The target is a HIT family protein from the Patescibacteria group.

Target sequence: MENCVFCEIVAKKAPAFIVYEDDETIAFLDRYPQTLGHLQLVPKVHHRWIYELPDIGTFFATAQKIIRVIIPVLEADHVTLGTFGREVKHAHLWIVPQYKKEIGLQEGKQRQQEKPTQLAQLLKETLGGGVS

Starting antibody Fv, with heavy chain (HC) and light chain (LC) each numbered sequentially: VH: DVQLQESGPSLVKPSQTLSLTCSVTGDFSTFPEWSWIRKFPGNRLEYMGFVDNSGDYYYNPSLKSRISITRDTSKNQYYLDLNSVTTEDTATYYCANLIEGYWGQGTLVTVSA VL: DIVLTQSPATLSVTPGNSVSLSCRASQSIGLLLHWYQQKSHESPRLLIKYAKFLDSGIPSRFSGSGSGTDFTLSINSVETEDFGMYFCQQSSKDPDTFGGGTKLEIK

A model of the two together, with the target as the first chain:
């Protein structure tokens, strides 16, 4: 009885548009993005809340690395961060790019994330360039 | 390695349905999208549409009343049906995964009385 | 539909020289521009993805640059195997569209 969609994504049993993955974390596009490039960063080990992570510092260092890469690629003005847990009971961090000029999907004009496979692959290529 | 192979008739009469099969073998990506593209005489390329493993699809509006792209998951085959063809549908037809950049060899289909 | 305009239509070059091919989009497509090579009787071969990333197995004499509406494919020191058609493709907006192509031929 697995009732955690993020655990299913980590196990590759549920579909996701994955943009980054390392031994401890995975990042993928939000299914219902607030803005173009809205990501979920998730620990692979199931924790209920983000403050239960044994090393929250390293988790946020990973978030910082992702943010620094995606801002210039997406031409974002800045990023907002949020963490929640009422609906999905797996620790996660929202990484939500913000723009001075409206670009992309499901923001304001009932846009959706158009062509999420293309966006995910662009971000994956950009983030994978730093893996050695 | 991923290999794509188009198959089907090389000659189709006007008003008939053009039916092609794309057979895919080898290892391929986690998010496979299987597209059809055609190349007209004079080297103009037209994107026709795609289907993916989830059953999601997209058809170019220029063709949407005539086109159907389907999949048989048990055979890793992807099918193009283009209804009511005219001589203007004469082209080389390719199947492709445009995300990974894999293309079949192409098959020339001539529409002629 | 987004129109991709490639120039020049034909480019004649002596092997060993370098060339640049242009692709211009009718509206901004960010980095969602890809370059292909197609030789006679062959399928298209992906060279550059997302404007600047070299596809696996493609020689380093190929490079891409640009963003937004203006994109360039560069071939440093053209080799005889490089002659053929080159076209750009955008994946920013449905439907995907292709440029009209540039024919690279021996001078």

Every structure and outcome here is a computed prediction, with no assay behind it.

Is the effect of LC Y50→W on predicted affinity enhancing, neutral or detrimental?

Prediction: Detrimental. The substitution enlarges a CDR-L2 ring and removes its hydroxyl. Neither design settles into a reliable position on the target, so contacts cannot explain the decline. The starting design remains the incumbent, our best so far.

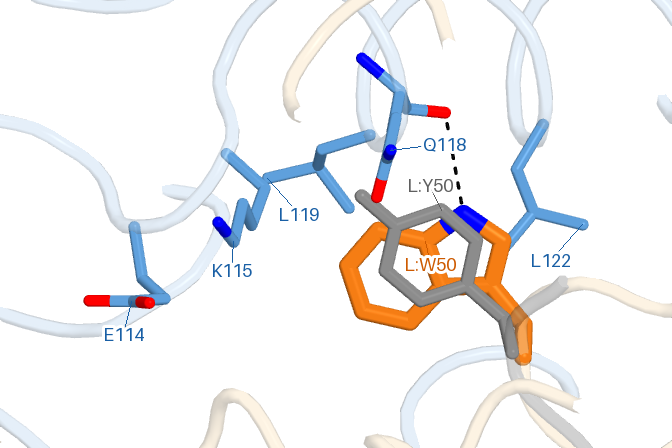
LC Y50→W near target Q118, L119 and L122, with the old binder laid onto the new pose (old side chain gray, new orange, target residues blue). Throughout, dashed lines are the polar contacts of just the one model drawn; the text counts only contacts that most of the models share.

True or false: HC I99→Y + LC L32→W + LC K49→N strengthens modelled binding.

Prediction: False; it weakens. Aromatic rings enter CDR-H3 and CDR-L1 while the framework loses a positive charge. The placement stays uncertain, and no single substitution can be blamed.

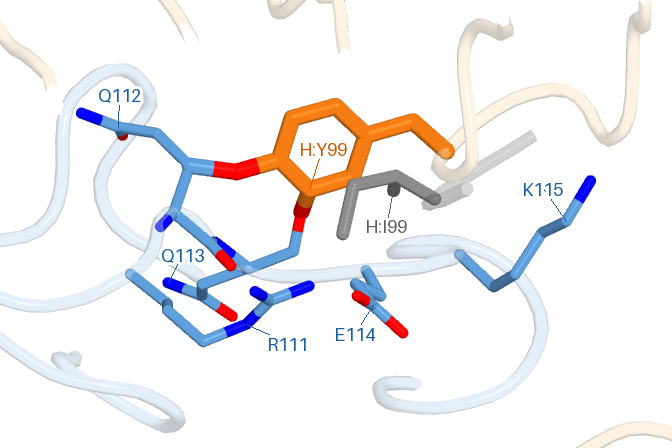
HC I99→Y near target R111, E114 and K115, with the old binder laid onto the new pose.

What does HC I99→R + LC D96→S do to predicted binding?

Prediction: Decline. CDR-H3 gains a positive charge and CDR-L3 loses a negative one, again with no dependable contacts to interpret.

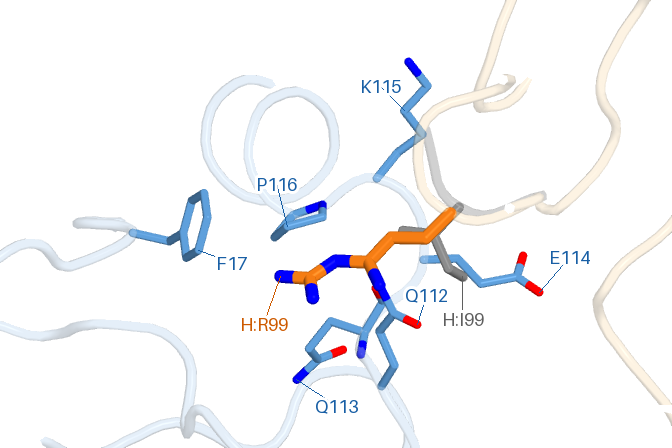
HC I99→R near target F17, E114 and K115, with the old binder overlaid on the new pose.

Does HC I99→V + LC K93→R + LC D94→L give the target a stronger predicted partner than the incumbent?

Prediction: No, a weaker one. This mutant shortens a CDR-H3 side chain and, in CDR-L3, exchanges one base for another and an acid for a hydrophobic residue. How it would dock is unresolved.

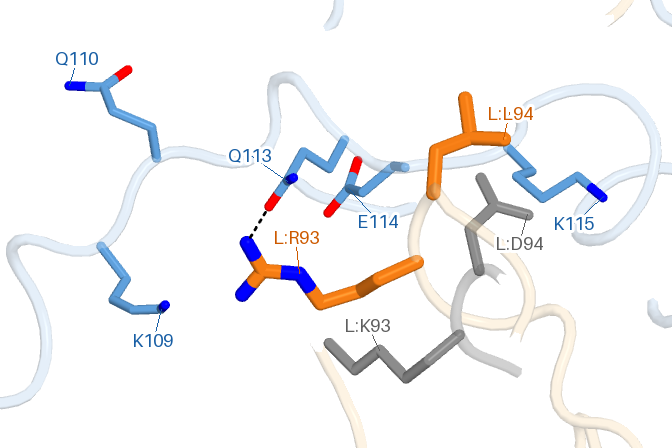
LC K93→R + LC D94→L with target Q110, E114 and K115.

Should we consider HC F31→W + LC F53→S a downgrade?

Prediction: Yes, a downgrade. A ring grows in CDR-H1 and another disappears from CDR-L2. With still no trustworthy pose to suggest why, the starting design stays.

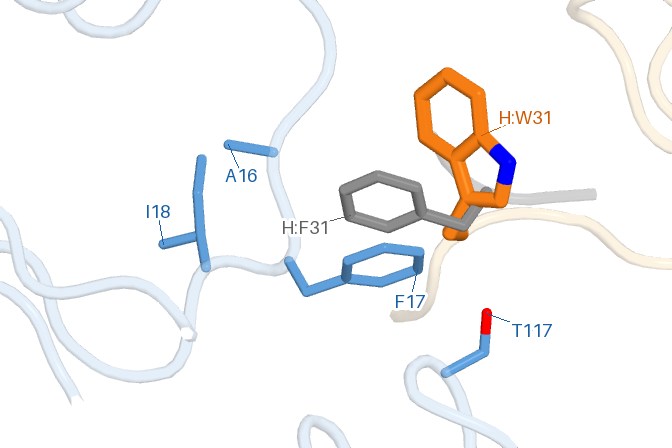
HC F31→W with target F17, I18 and T117.

Briefly: LC S91→A + LC K93→R and predicted binding?

Prediction: Improves it. A well-defined complex now appears. In CDR-L3, LC A91 rests against Q118 on a target helix, where shedding a hydroxyl may ease a close fit. LC R93 lies near target R111, a pairing of like charges that hardly explains a gain. The credit belongs to the two substitutions jointly, and both pass into the new incumbent.

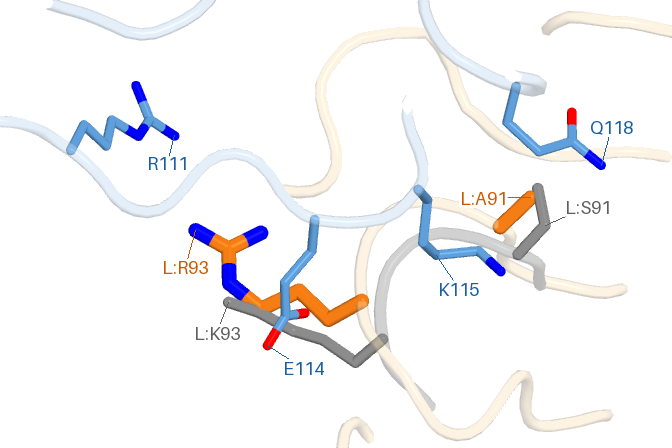
LC S91→A + LC K93→R with target R111, E114, K115 and Q118.

How would you classify HC F31→L + HC E33→W + LC L32→M for predicted affinity: enhancing, neutral or detrimental?

Prediction: Strongly detrimental. In the incumbent, HC F31 lies against target T117, A120, Q121 and K124, HC E33 hydrogen-bonds to target T117, and LC L32 touches target Q118 and L122. The mutant has no reliable pose. It plausibly disturbs too much along this helix at once, though we cannot apportion the damage.

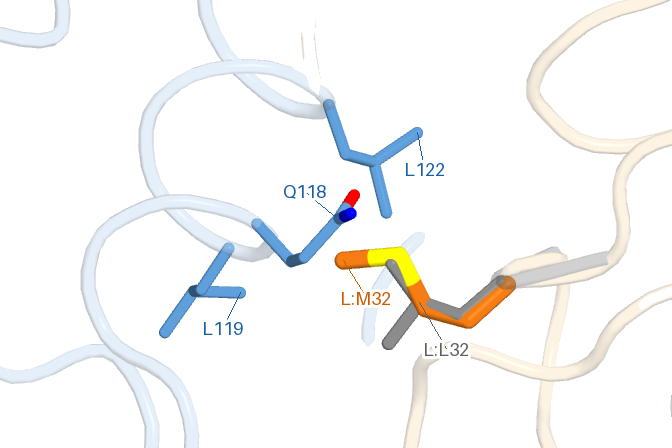
LC L32→M near target Q118, L119 and L122, with the mutant laid onto the earlier design's pose.

True or false: HC I99→F strengthens modelled binding.

Prediction: False; it becomes much weaker. HC I99 nestles against target T117, Q118 and Q121, and with phenylalanine there the docking turns uncertain. In this background, a rigid ring may fit poorly where the compact, branched side chain sits.

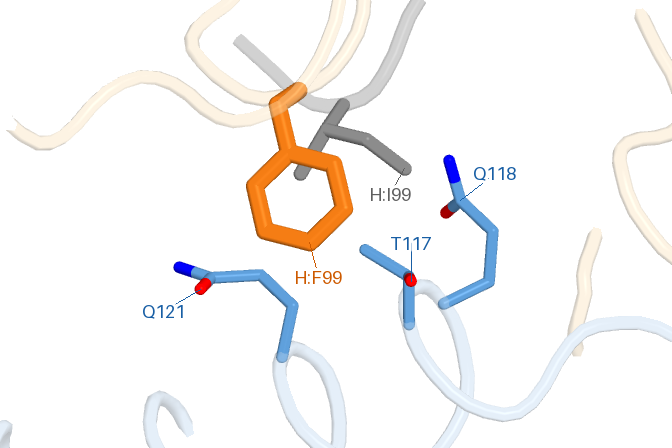
HC I99→F with target T117, Q118 and Q121.

What verdict describes the predicted consequence of LC G30→L?

Prediction: Improvement. The CDR-L1 glycine makes no consistent contact, whereas leucine reaches target L74 and E75, at the end of another helix. Covering that nonpolar surface probably outweighs the accompanying loss of HC F31's contacts with target T117 and Q121. This single substitution joins the incumbent.

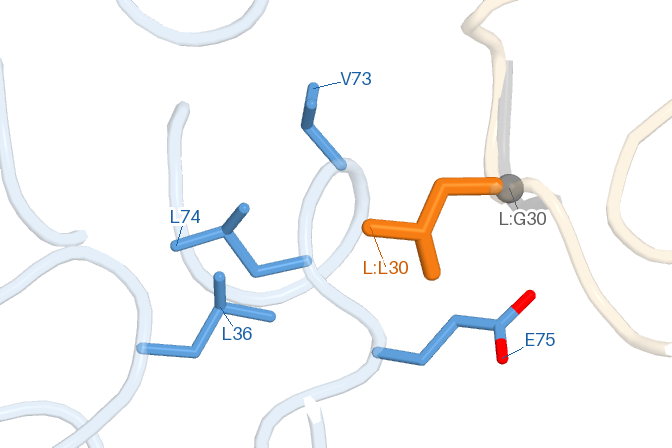
LC G30→L with target L36, V73, L74 and E75.

With LC L30 in place, does HC I99→F make a stronger predicted partner?

Prediction: No, a weaker one. The pose survives, and the ring keeps isoleucine's contacts with target T117 and Q118 but loses target Q121. The hydrogen bond from LC H34 to target Q118 also goes, suggesting that the extra bulk unsettles its neighbours here.

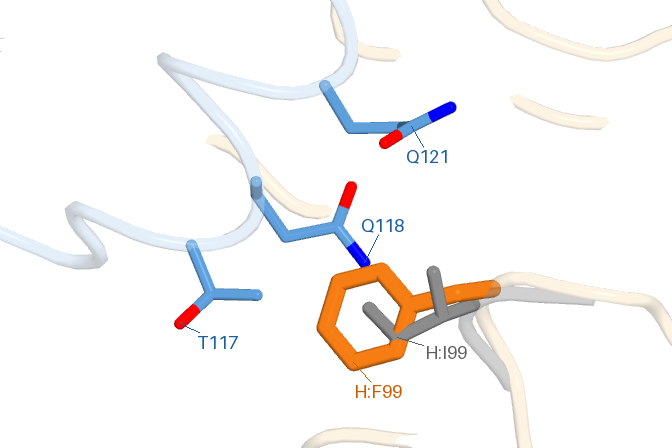
HC I99→F, in the LC L30 background, with target T117, Q118 and Q121.

Does HC F31→N + LC L32→V + LC S92→F count as a downgrade?

Prediction: Yes, a large one. The complex is no longer well defined. HC F31 has no lasting contact in the incumbent, and LC S92 only grazes target E114 and K115. LC L32, however, sits against target Q118 and L122, which a shorter valine might not reach. That makes it a suspect, though it is not tested alone.

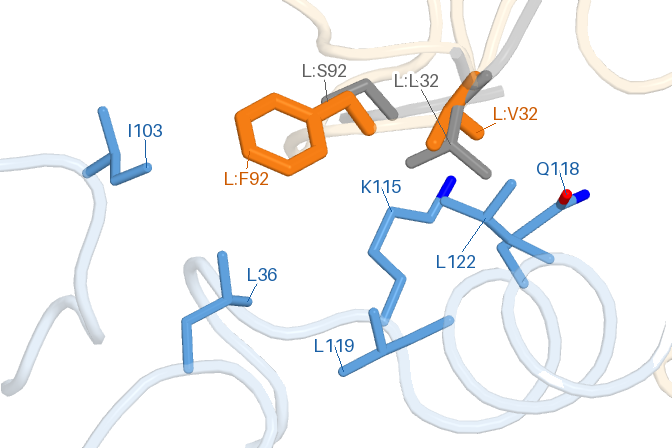
LC L32→V + LC S92→F with target L36, K115, Q118 and L122.

Briefly: LC S92→F by itself and predicted binding?

Prediction: Essentially no effect. Serine's glancing contacts with target E114 and K115 give way to a ring against L36, in a target loop. A new hydrophobic contact, then, need not bring a gain. The incumbent keeps serine, and we learn that this ring alone does not account for the previous mutant's fall.

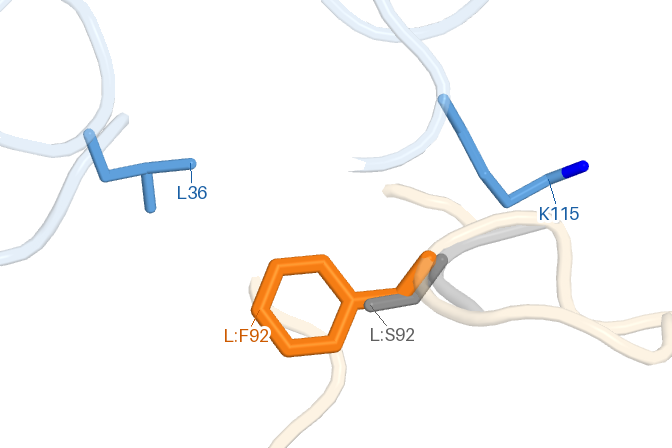
LC S92→F with target L36 and K115.

Is LC S92→F + LC D94→N enhancing, neutral or detrimental to predicted affinity?

Prediction: Strongly detrimental. The incumbent's LC D94, in CDR-L3, forms a salt bridge with target K115. Asparagine has a similar shape but no charge, and this mutant cannot be placed reliably. Since LC S92→F alone is neutral, LC D94→N appears costly in its company, perhaps through the lost charge pair.

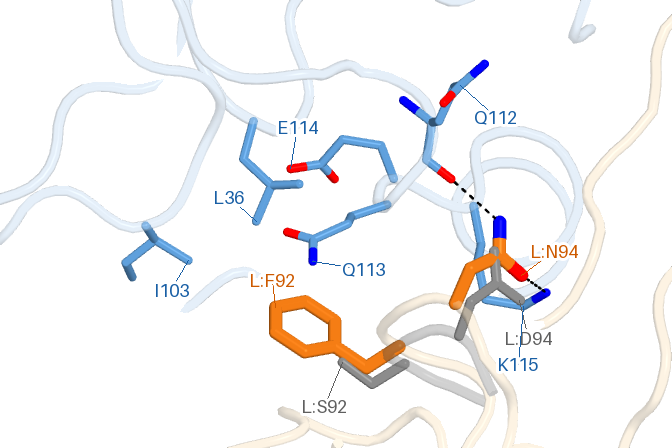
LC S92→F + LC D94→N with target L36, E114 and K115.

True or false: HC P32→Q + LC A91→W strengthens modelled binding.

Prediction: False; it weakens sharply. HC P32 just brushes target T117, while LC A91 sits directly against target Q118. No convincing pose remains. Tryptophan may overfill the space that alanine occupies, although removing proline could also loosen CDR-H1.

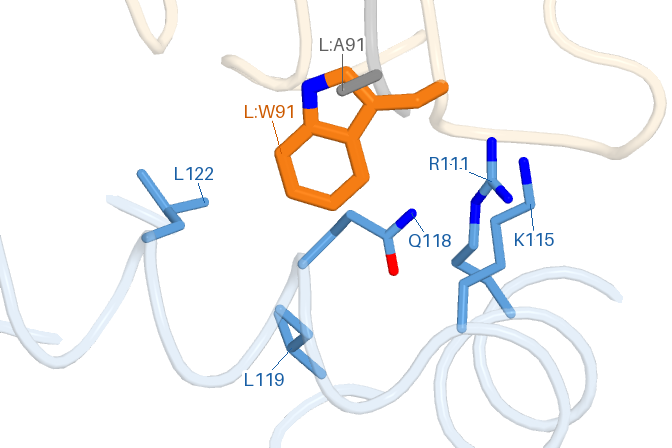
LC A91→W with target K115, Q118, L119 and L122.

What is the predicted result of HC E33→D + LC Y50→R + LC D94→E?

Prediction: Decline, and a steep one. The shorter HC D33 loses glutamate's hydrogen bond to target T117. LC R50 still touches target Q121 and L122, but gives up tyrosine's hydrogen bond to target Q118. It forms a salt bridge with target E125 while LC K49 loses its own, so one charge pair merely replaces another. LC E94 keeps the bridge to target K115 and adds a backbone hydrogen bond with target E114. The losses along the helix seem to outweigh that addition.

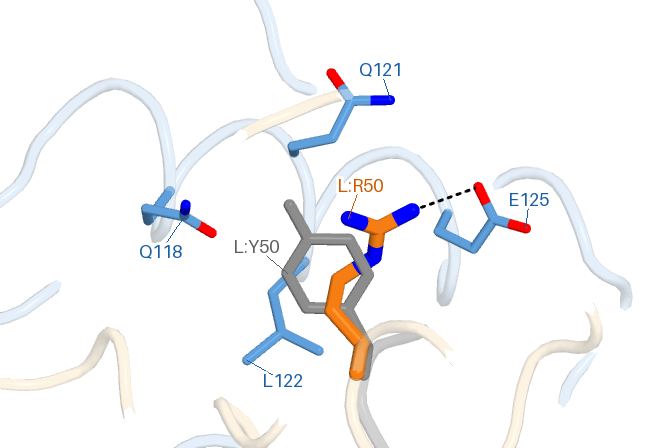
LC Y50→R with target Q118, Q121, L122 and E125.

Does HC I99→F + LC L31→E + LC D94→N offer the target a stronger predicted partner?

Prediction: Yes, a far stronger one. HC F99 again touches target T117 and Q118 but not Q121. In CDR-L1, LC L31 lies against target V73 and L122, whereas its glutamate replacement only skims the latter. LC N94 trades the salt bridge to target K115 for a hydrogen bond and also contacts target E114. Elsewhere, target R111 gains hydrogen bonds with LC Q27, LC S92 and, through backbone, LC S28.

That new network may explain the gain, and the added negative charge might help accommodate the target's arginine. Yet LC L31→E is never tested alone, and the other two substitutions fare badly in earlier settings, so the credit goes to the combination. All three are kept.

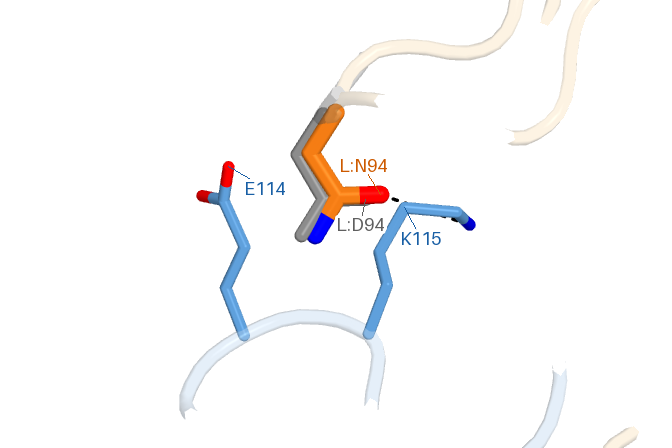
LC D94→N with target E114 and K115.

This mutant is the best overall, with a confidently modelled interface and predicted binding far better than the start. It carries HC I99→F + LC G30→L + LC L31→E + LC S91→A + LC K93→R + LC D94→N.

Final sequence: VH: DVQLQESGPSLVKPSQTLSLTCSVTGDFSTFPEWSWIRKFPGNRLEYMGFVDNSGDYYYNPSLKSRISITRDTSKNQYYLDLNSVTTEDTATYYCANLFEGYWGQGTLVTVSA VL: DIVLTQSPATLSVTPGNSVSLSCRASQSILELLHWYQQKSHESPRLLIKYAKFLDSGIPSRFSGSGSGTDFTLSINSVETEDFGMYFCQQASRNPDTFGGGTKLEIK

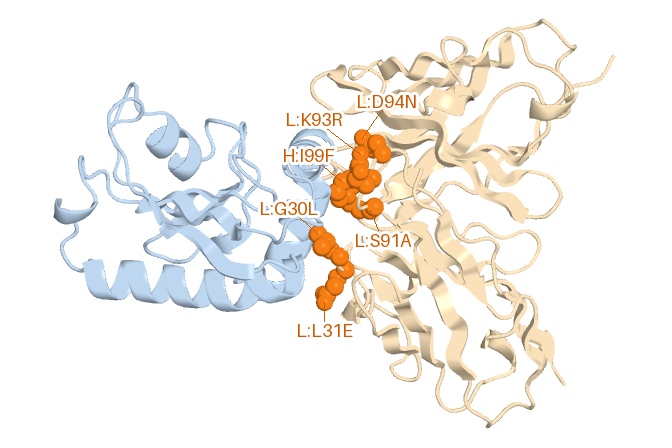
The whole final complex, with the target pale blue, the binder pale orange and side chains that differ from the start as orange spheres.

So what does this target want? The predictions favor a mostly light-chain grip on the helix running from target T117 to E125. Target Q118 is central, surrounded by a small LC A91, hydrophobic LC L32 and HC F99, and hydrogen-bonding LC H34 and LC Y50. Further along, LC L32 and LC Y50 cover target L122, while LC K49 and LC F53 meet target E125 with a positive charge and a ring. A leucine at LC 30 extends the grip to target L74 and E75.

The target's charged stretch from E107 to K115 is best met with polar side chains. LC R93 pairs with target E107 and E114 despite lying near target R111, which hydrogen-bonds with LC Q27, S28 and S92. Target K115 takes a hydrogen bond from LC N94 and a salt bridge from LC D96.

The predictions discourage mutants that put bulk at LC 91 or replace LC L32, LC Y50 or HC E33, though most of that evidence comes from combined substitutions. They also discourage adopting HC F99 or LC N94 piecemeal, since these are favored only together and alongside LC E31.